A binder has to pay for every water molecule it strips from its target, and a surface of strands and loops makes that difficult: greasy side chains, charges and bare backbone lie close together, each needing a different partner. Here that surface belonged to a head decoration protein from Enterobacterales, possibly a single domain of it, and the binder was a nanobody.

Target sequence: MSEEVLTYFQPLGDSDPVYTARGAADLSAATPALTPLMLNETGKLVAWDGTKAGTAVGLLALSVADSATQVTYFKSGSWRLEDIQWPHGVSDEHLKRNAFVGTALSVV

Starting nanobody: QVQLVETGGGLVQPGGSLRLSCTASGFTIDDTIMRWVRQAPGKGLEWLSGIITFIGRTTYADSVKGRFTISRDNAKNTLYLQMNSLQPDDTAVYFCAASKNLEGDIQLDSLENDYWGQGTQVTVSS

Here is the predicted structure of the unmutated complex.
């Protein structure tokens, strides 16, 4: 066998790390991907209610058509404000930008 | 029964453009990570681009950024690579690849894939 070390050097990839997890959920309605999630009283993932900064814990990765008791969600990464599916009626930009403070998710 | 089939390769002059298509069968691409990878004659695999199909997030190798565009049409179960400003050192067999591993660290620039196409030849020559 030839001792050829490498024929190519790949230039750097360039994405922020993106991590996913599966979690127990209590979604009872159609929920699009990139909807912010929070934990309810029983520790299940539900759509973030938009009432307090720092209470979102993830972004839904795979959309839900009508209901779900388990979801795949993003735990990290940088996500543009305009790509995130914010709750209806939440207009406060600082609340949105700080929704995930304390997590590995960034709103950019 | 799982199959990825690349089409659209061929001979093109320097500065030209080609659009590659990759049609999947036996699975749906809408919950996968898909990638384009090429192999020049006598050389190793070179990752070019990746896409998280369900959210549309894309990445590119520096060597093709600005010239190549990855996209998909989930309804047609097809991945695309638009290649512009082609040069002779873009000559290679181009592979489409898919990974269904969605848990944990999602590295778009990985060569680890569950399914690979047979490849399509792209030749850039005068």
């Amino acid at each position: 066998m030839s001792e050829e070390v490498l024929t190519y050097f790949q230039p750097l990839g360039d994405s922020d790390p993106v991590y996913t997890a599966r979690g127990a959920a209590d979604l009872s309605a159609a929920t699009p991907a990139l909807t912010p999630l929070m934990l309810n009283e029983t520790g299940k993932l539900v759509a973030w209610d938009g009432t307090k900064a720092g209470t979102a814990v993830g972004l839904l990765a795979l959309s839900v058509a009508d209901s779900a008791t388990q979801v795949t969600y993003f735990k990290s990464g940088s996500w543009r404000l305009e790509d995130i599916q914010w709750p209806h009626g939440v207009s406060d930009e600082h609340l949105k930008r700080n929704a995930f403070v304390g997590t590995a998710l960034s709103v950019v | 029964q799982v199959q990825l089939v690349e089409t659209g390769g061929g001979l093109v002059q320097p500065g030209g453009s080609l659009r590659l298509s990759c049609t999947a069968s036996g699975f749906t691409i809408d919950d996968t990570i898909m990638r384009w990878v090429r192999q020049a004659p006598g050389k190793g695999l070179e990752w070019l681009s990746g896409i998280i199909t369900f959210i549309g997030r894309t990445t590119y190798a520096d060597s093709v950024k600005g010239r190549f565009t990855i996209s998909r049409d989930n309804a047609k179960n097809t991945l695309y690579l638009q290649m512009n400003s082609l040069q002779p050192d873009d000559t290679a067999v181009y592979f489409c690849a898919a990974s269904k591993n969605l848990e944990g660290d999602i590295q778009l620039d990985s060569l680890e894939n569950d399914y690979w196409g047979q490849g399509t030849q792209v030749t850039v020559s005068s």

Nothing was assayed, and every structure and effect on binding was predicted by a model. Residues are numbered sequentially along each chain, with no antibody numbering scheme.

The nanobody initially relied on two of its binding loops. CDR2 lay against a hydrophobic patch formed by the target's Leu34, Ala61, Leu62, Phe74 and Trp79, while CDR3 hydrogen-bonded to the target's backbone at Val18 and Thr20.

The first mutant had valine in place of Ile55, a CDR2 residue resting on the target's Leu34, Phe74 and Trp79. The prediction flagged affinity as up, and this became the working design. Valine kept those partners, the pose shifted, and the binder's Arg57 reached target Val18. Trimming a carbon may have let the loop settle more comfortably.

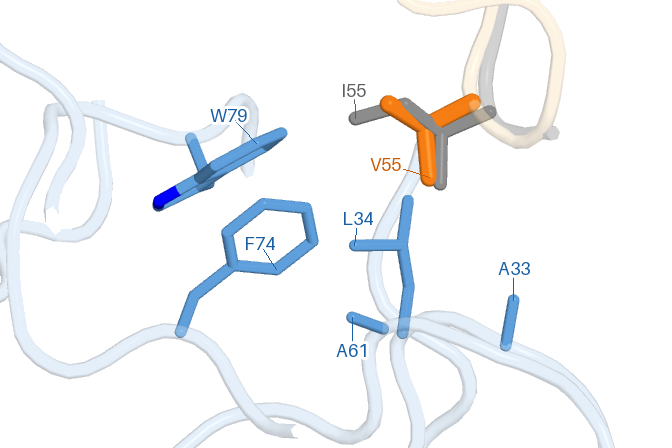
Valine in place of Ile55 near target Leu34, Phe74 and Trp79, with the old side chain gray, the new one orange and target residues blue. Each close-up shows one of several predicted models, with close polar atoms joined by dashes; the text goes by what most predictions agree on, which may be fewer bonds.

Consider next glutamate in place of Asp31 in CDR1 and methionine in place of Ile52 in CDR2. The old residues only grazed target Leu62 and Val18, respectively. Predicted affinity was raised, and both edits were kept. Glu31 now lay against Leu62, and Met52 against Val18 and Phe74. In the adjusted pose, binder Phe54 also reached Phe74, although binder Glu103 lost a salt bridge to target Arg22. The longer side chains probably closed gaps, but their contributions could not be separated.

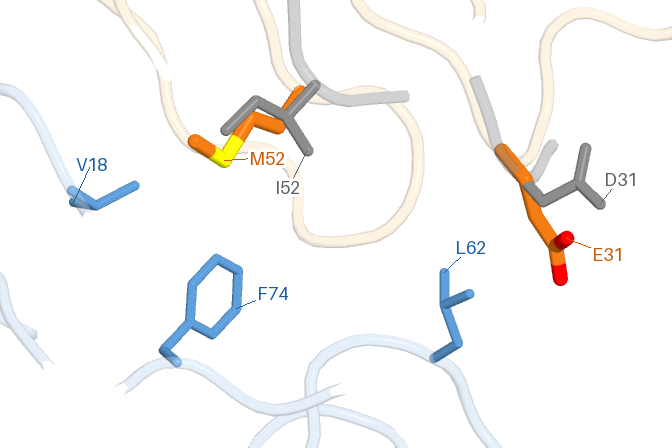
Methionine in place of Ile52 and glutamate in place of Asp31, with target Val18, Leu62 and Phe74.

The next mutant combined tyrosine in place of Met52, alanine in place of Thr59, arginine in place of Gly104 and alanine in place of Asp105. On the target, Met52 had touched Val18 and Phe74, Thr59 had hydrogen-bonded to the Asp14 backbone, Gly104 had paired with Thr20, and Asp105 had brushed Pro17, Val18 and Tyr19. I'd call this a heavy loser for predicted binding. The model could not place it reliably, so crowding at 52 or 104 and the lost threonine hydroxyl remained only guesses.

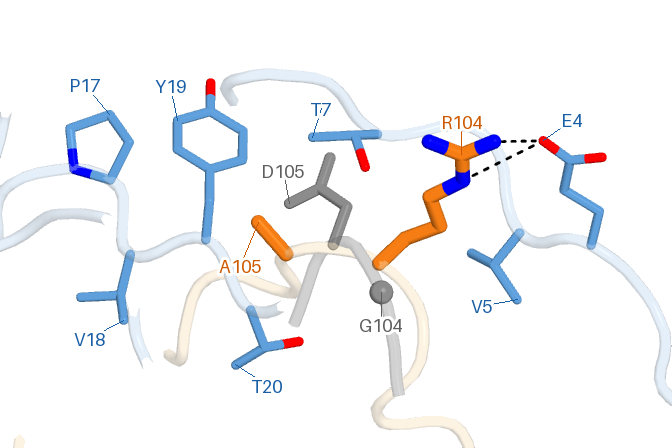
Arginine in place of Gly104 and alanine in place of Asp105, with target Pro17 through Thr20.

Tyrosine in place of Ile106 changed a CDR3 residue that both leaned on target Val18 and bonded to its backbone. Under this edit, predicted affinity went down. Tyrosine touched target Thr20 but lost both interactions with Val18, suggesting that the ring fitted poorly beside the paired backbones.

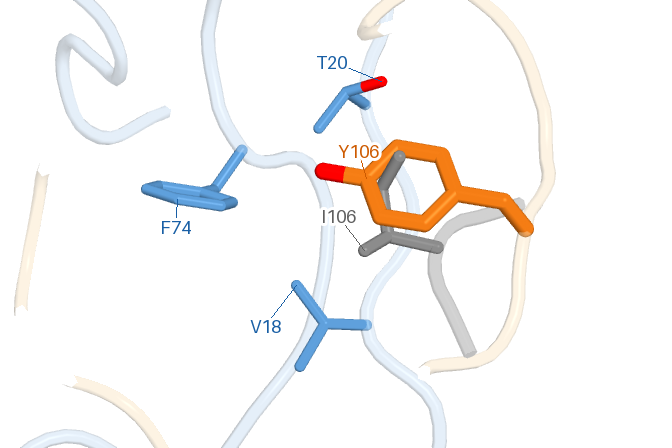
Tyrosine in place of Ile106, with target Val18, Thr20 and Phe74.

Another mutant carried serine in place of Asp105, valine in place of Ile106 and arginine in place of Asp109. The old residues had, in turn, skimmed target Pro17 through Tyr19, held Val18 and touched Leu12. Computed affinity was flagged as down. Ser105 met target Tyr19, Arg109 met Ser15, and Val106 kept only its backbone bond. Binder Gln107 gained contacts, but Val55 left target Phe74 and Trp79, and Glu103 left Arg22. The new pose seemed to sacrifice valuable hydrophobic packing.

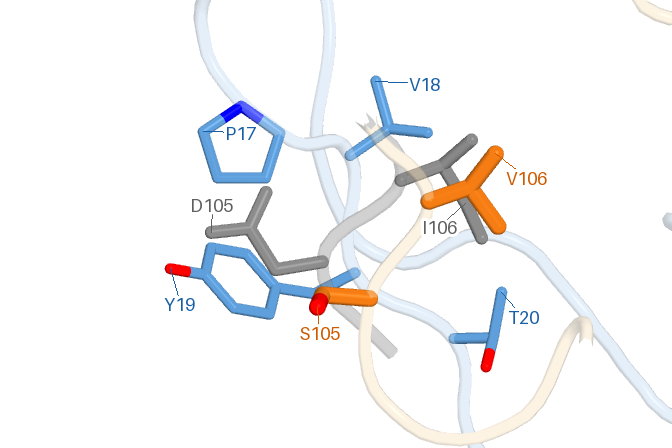
Valine in place of Ile106 and serine in place of Asp105 beside target Pro17 through Thr20, with the old binder laid onto the new pose.

Consider lysine in place of Glu31, which touched target Leu62, together with leucine in place of Gly104, the partner of target Thr20. Relative to the working design, predicted affinity was lowered. Both positions kept their contacts, but binder Glu103 came away from target Arg22. Either the charge reversal or the loss of glycine's backbone freedom could have been responsible.

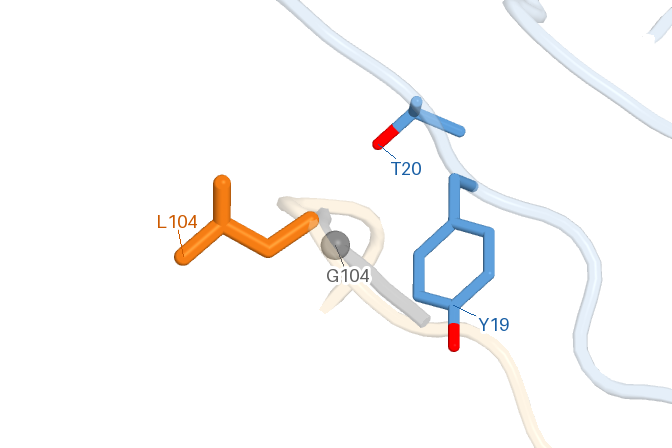
Leucine in place of Gly104, with target Tyr19 and Thr20.

Leucine in place of Phe54 and leucine in place of Val55 altered the pair covering the hydrophobic patch, and came with valine in place of the lightly engaged Asp105. I'd call the combination a loser for modelled binding. Leu54 moved from target Ala61, Leu62 and Phe74 to Ala33 and Leu34, Leu55 exchanged Phe74 for Asp83, and Val105 met Tyr19. Binder Glu31 gained hydrogen bonds to target Ser63, while Met52 and Arg57 lost target Val18. The new bonds apparently could not make up for the disturbed packing.

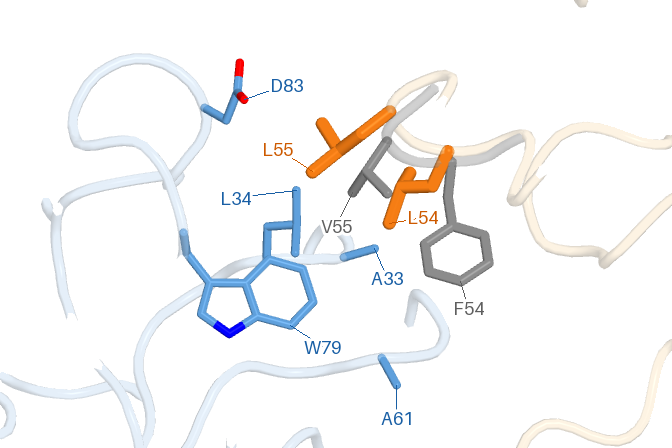
Leucine in place of both Phe54 and Val55 near target Ala33, Leu34, Trp79 and Asp83, with the old binder laid onto the new pose.

Then came serine in place of Val55, glutamine in place of Gly104 and threonine in place of Asp109, at positions that had contacted the target's hydrophobic patch, Thr20 and Leu12. Under these edits, predicted affinity fell sharply. No trustworthy pose emerged. A small polar serine would be a poor cover for greasy residues, though the other edits may have shared the blame.

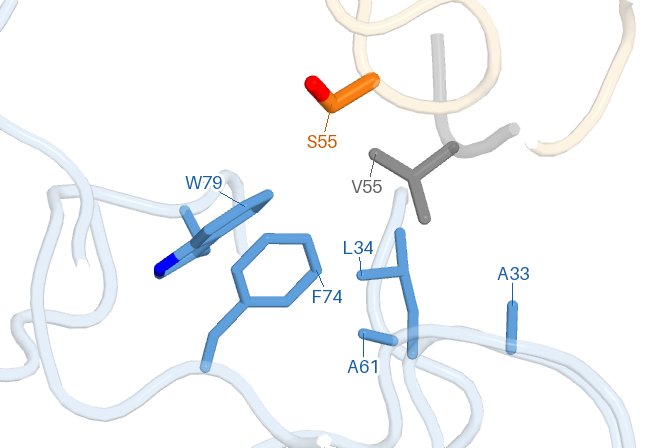
Serine in place of Val55, with target Leu34, Phe74 and Trp79.

Phenylalanine in place of Ile106 again changed the residue beside target Val18. The prediction flagged affinity as down. The backbone bond survived, but the pose moved and the side chain lay on target Thr20 instead of Val18. Since tyrosine had also lost ground, aromatic bulk looked a likelier problem than the hydroxyl.

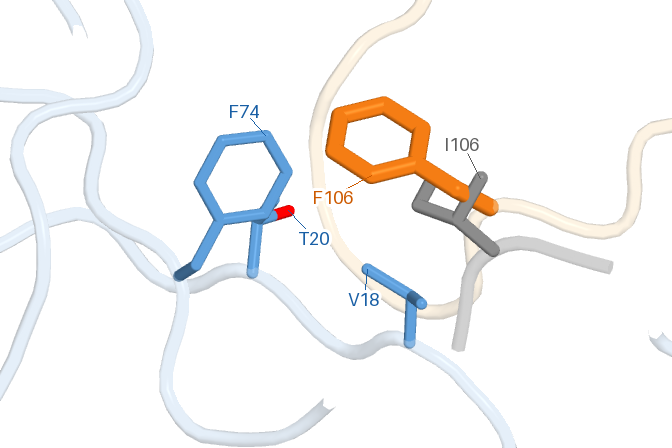
Phenylalanine in place of Ile106, with target Val18, Thr20 and Phe74.

Consider glutamate in place of Val55, on the hydrophobic patch, with asparagine in place of Thr59, which bonded to the backbone of target Asp14. Expected affinity was greatly lowered, and the binder's placement became uncertain. Burying a carboxylate without a partner is costly, which made Glu55 the natural suspect, although it was not tested alone.

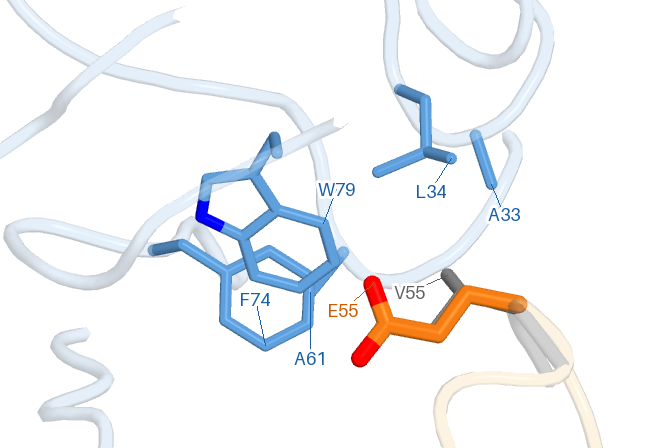
Glutamate in place of Val55 near target Leu34, Phe74 and Trp79, with the mutant laid onto the earlier design's pose.

Arginine in place of Glu103, a neighbour of target Arg22, arrived with asparagine in place of Asp105, which grazed target Pro17 through Tyr19. I'd call this neutral for predicted binding, and the working design stayed as it was. Arg103 still lay against Arg22 despite their like charges, Asn105 settled on Tyr19, and binder Arg57 lost target Val18 as the pose shifted. Gains and losses may have cancelled.

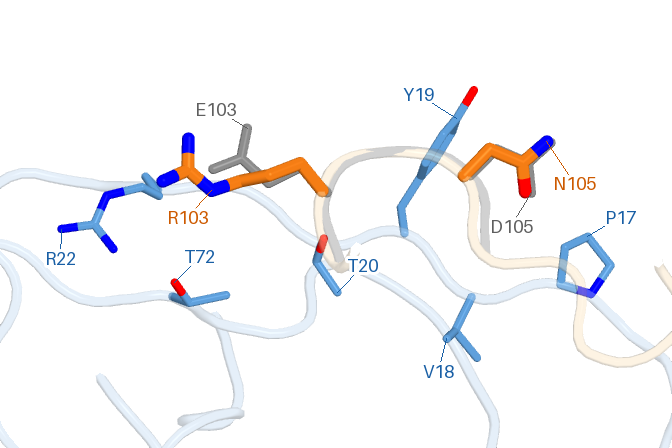
Arginine in place of Glu103 and asparagine in place of Asp105 near target Tyr19 and Arg22, with the old binder laid onto the new pose.

Leucine in place of Ile106 moved a branch point in the side chain resting on target Val18. Under this edit, predicted affinity went up, and the mutant became the working design. In a shifted pose, leucine retained the backbone bond and touched target Thr20. Phenylalanine had done the same, so the contacts alone did not explain the gain; a smaller aliphatic group perhaps fitted with less strain.

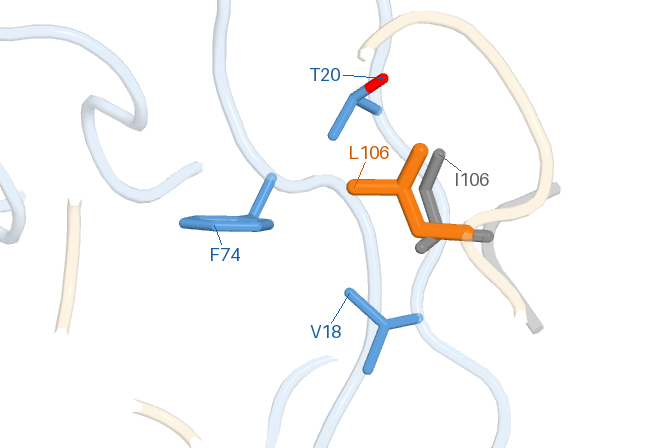
Leucine in place of Ile106, with target Val18, Thr20 and Phe74.

The following mutant had asparagine in place of Ser99, isoleucine in place of Leu102 and tyrosine in place of Asp105. Ser99 had no lasting target contact, Leu102 bonded through its backbone to target Thr20 and touched Leu62, and Asp105 now rested on target Tyr19. Modelled affinity was flagged as up, and all three edits were carried forward. Contacts at 99 and 102 were unchanged, Tyr105 covered target Pro17 as well as Tyr19, and binder Leu106 gained packing against Val18. The broader coverage plausibly helped.

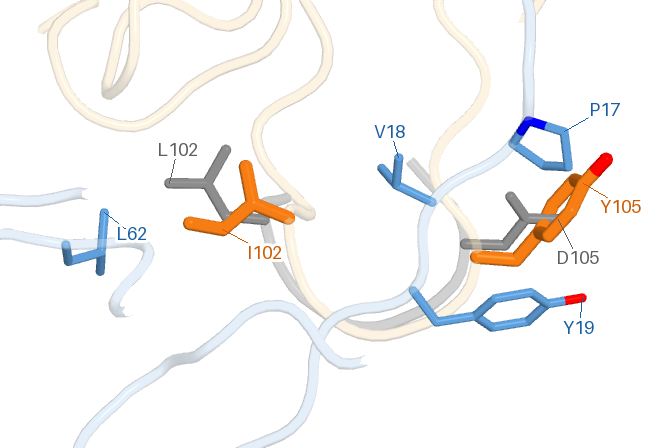
Isoleucine in place of Leu102 and tyrosine in place of Asp105, with target Pro17, Val18, Tyr19 and Leu62.

Consider valine in place of Arg57. This CDR2 arginine had formed a salt bridge with target Asp16, bonded to the Ser78 backbone and lain against Trp79. Predicted affinity was lowered. Valine touched only target Phe9, and in the altered pose binder Lys65 lost its salt bridge to target Asp14. A short nonpolar group presumably could not replace arginine's reach and polar tip.

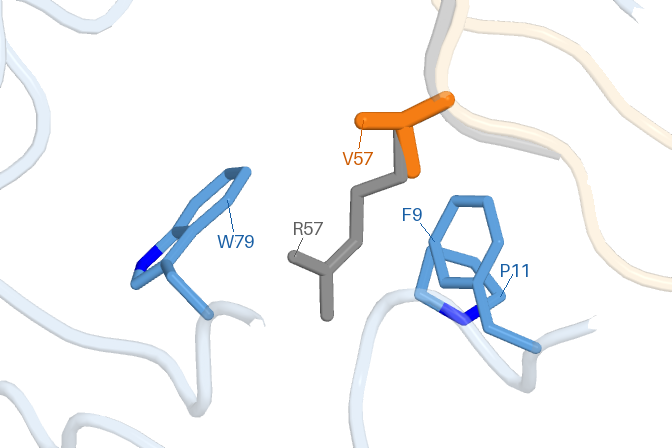
Valine in place of Arg57 near target Phe9, Pro11 and Trp79, with the old binder laid onto the new pose.

Next were serine in place of Asp30, arginine in place of Tyr105, isoleucine in place of Leu106 and asparagine in place of Asp109. Asp30 had no stable partner on the target, whereas Tyr105 touched Pro17 and Tyr19, Leu106 touched Val18 and Thr20, and Asp109 touched Ser15. I'd call this a winner for predicted binding, and it became the working design. Arg105 kept tyrosine's partners, Ile106 kept only the backbone bond, Asn109 skimmed target Pro11 through Ser15, and Ser30 stayed unengaged. These contacts did not explain the gain, though shedding negative charge may have suited a target carrying Asp14 and Asp16.

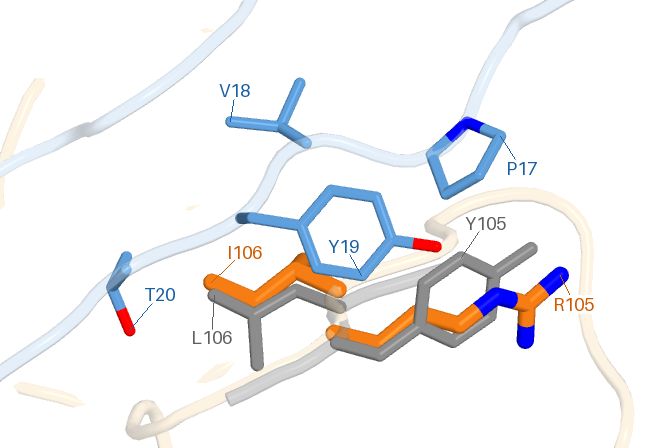
Isoleucine in place of Leu106 and arginine in place of Tyr105, with target Pro17 through Thr20.

Leucine in place of Ile102 restored the original residue beside target Thr20 and Leu62. Under this edit, computed affinity went down. The pose shifted but the contacts persisted, leaving the cause unclear. Isoleucine's branch near the backbone may have steadied an extended conformation.

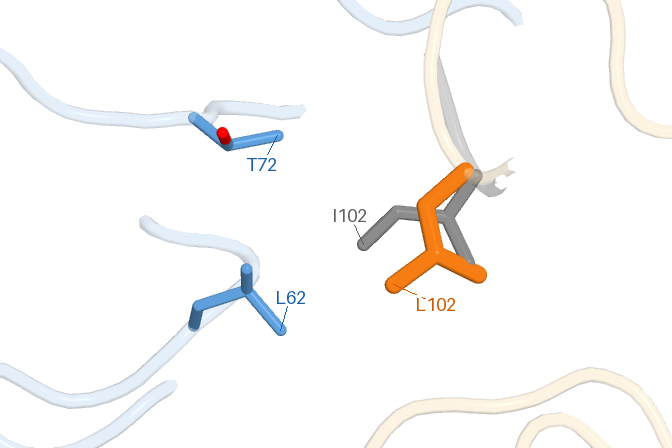
Leucine in place of Ile102, with target Leu62 and Thr72.

A further mutant combined leucine in place of Val55, tyrosine in place of Glu103, leucine in place of Gly104 and isoleucine in place of Leu111. On the target, the old residues had respectively covered the hydrophobic patch, formed a salt bridge with Arg22, paired with Thr20 and touched Phe9. The prediction flagged affinity as far down. Leu55 and Leu104 preserved their contacts, Tyr103 touched Arg22 and Thr72 without the salt bridge, and Ile111 let go of Phe9. Those losses, or strain from the added bulk, probably outweighed new packing by binder Ile106 and Asn109.

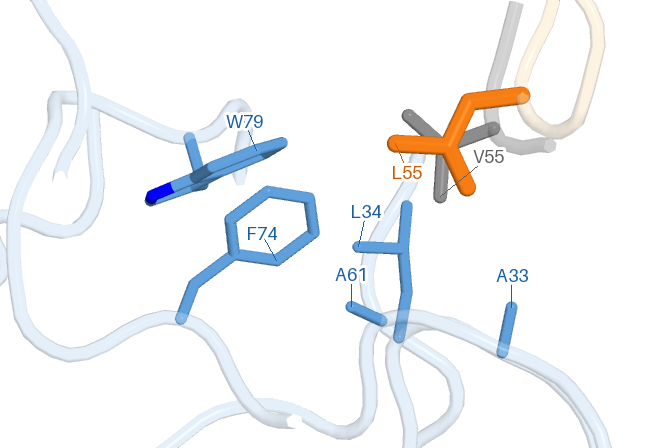
Leucine in place of Val55, with target Leu34, Phe74 and Trp79.

The best design overall therefore differed from the start by Ser30, Glu31, Met52, Val55, Asn99, Ile102, Arg105 and Asn109. It was predicted to bind far better than the starting nanobody, with a confidently modelled interface.

Final sequence: QVQLVETGGGLVQPGGSLRLSCTASGFTISETIMRWVRQAPGKGLEWLSGIMTFVGRTTYADSVKGRFTISRDNAKNTLYLQMNSLQPDDTAVYFCAANKNIEGRIQLNSLENDYWGQGTQVTVSS

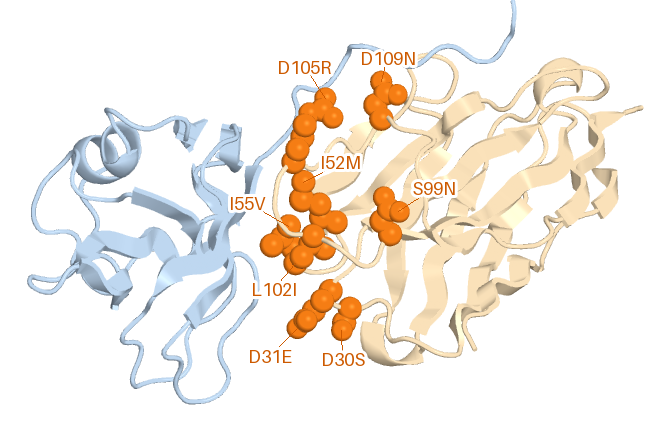
The whole final complex, with the target pale blue, the binder pale orange and side chains that differ from the start as orange spheres.

Against this target, the predictions favored well-fitted hydrophobic packing from CDR2 alongside backbone pairing from CDR3. In CDR2, that meant flexible Met52, aromatic Phe54 and compact Val55 around target Phe74, with Arg57 reaching target Ser78 and Trp79. In CDR3, it meant isoleucine at 102, glycine at 104 and leucine or isoleucine at 106, holding the target's Thr20 and Val18. Around this core, the favored design placed Glu31 on target Leu62, Glu103 beside Arg22, a large side chain at 105 over Pro17 and Tyr19, and Leu111 on Phe9, although Glu103 was replaceable in one combination.

The clearest things to avoid, each predicted from a single edit, were aromatic rings at 106, valine at 57 and a return to leucine at 102. Polar residues or leucine at 55, and replacements for Phe54, Thr59 or Gly104, also appeared only in mutants predicted to bind worse, but always alongside other edits, so those warnings were less certain.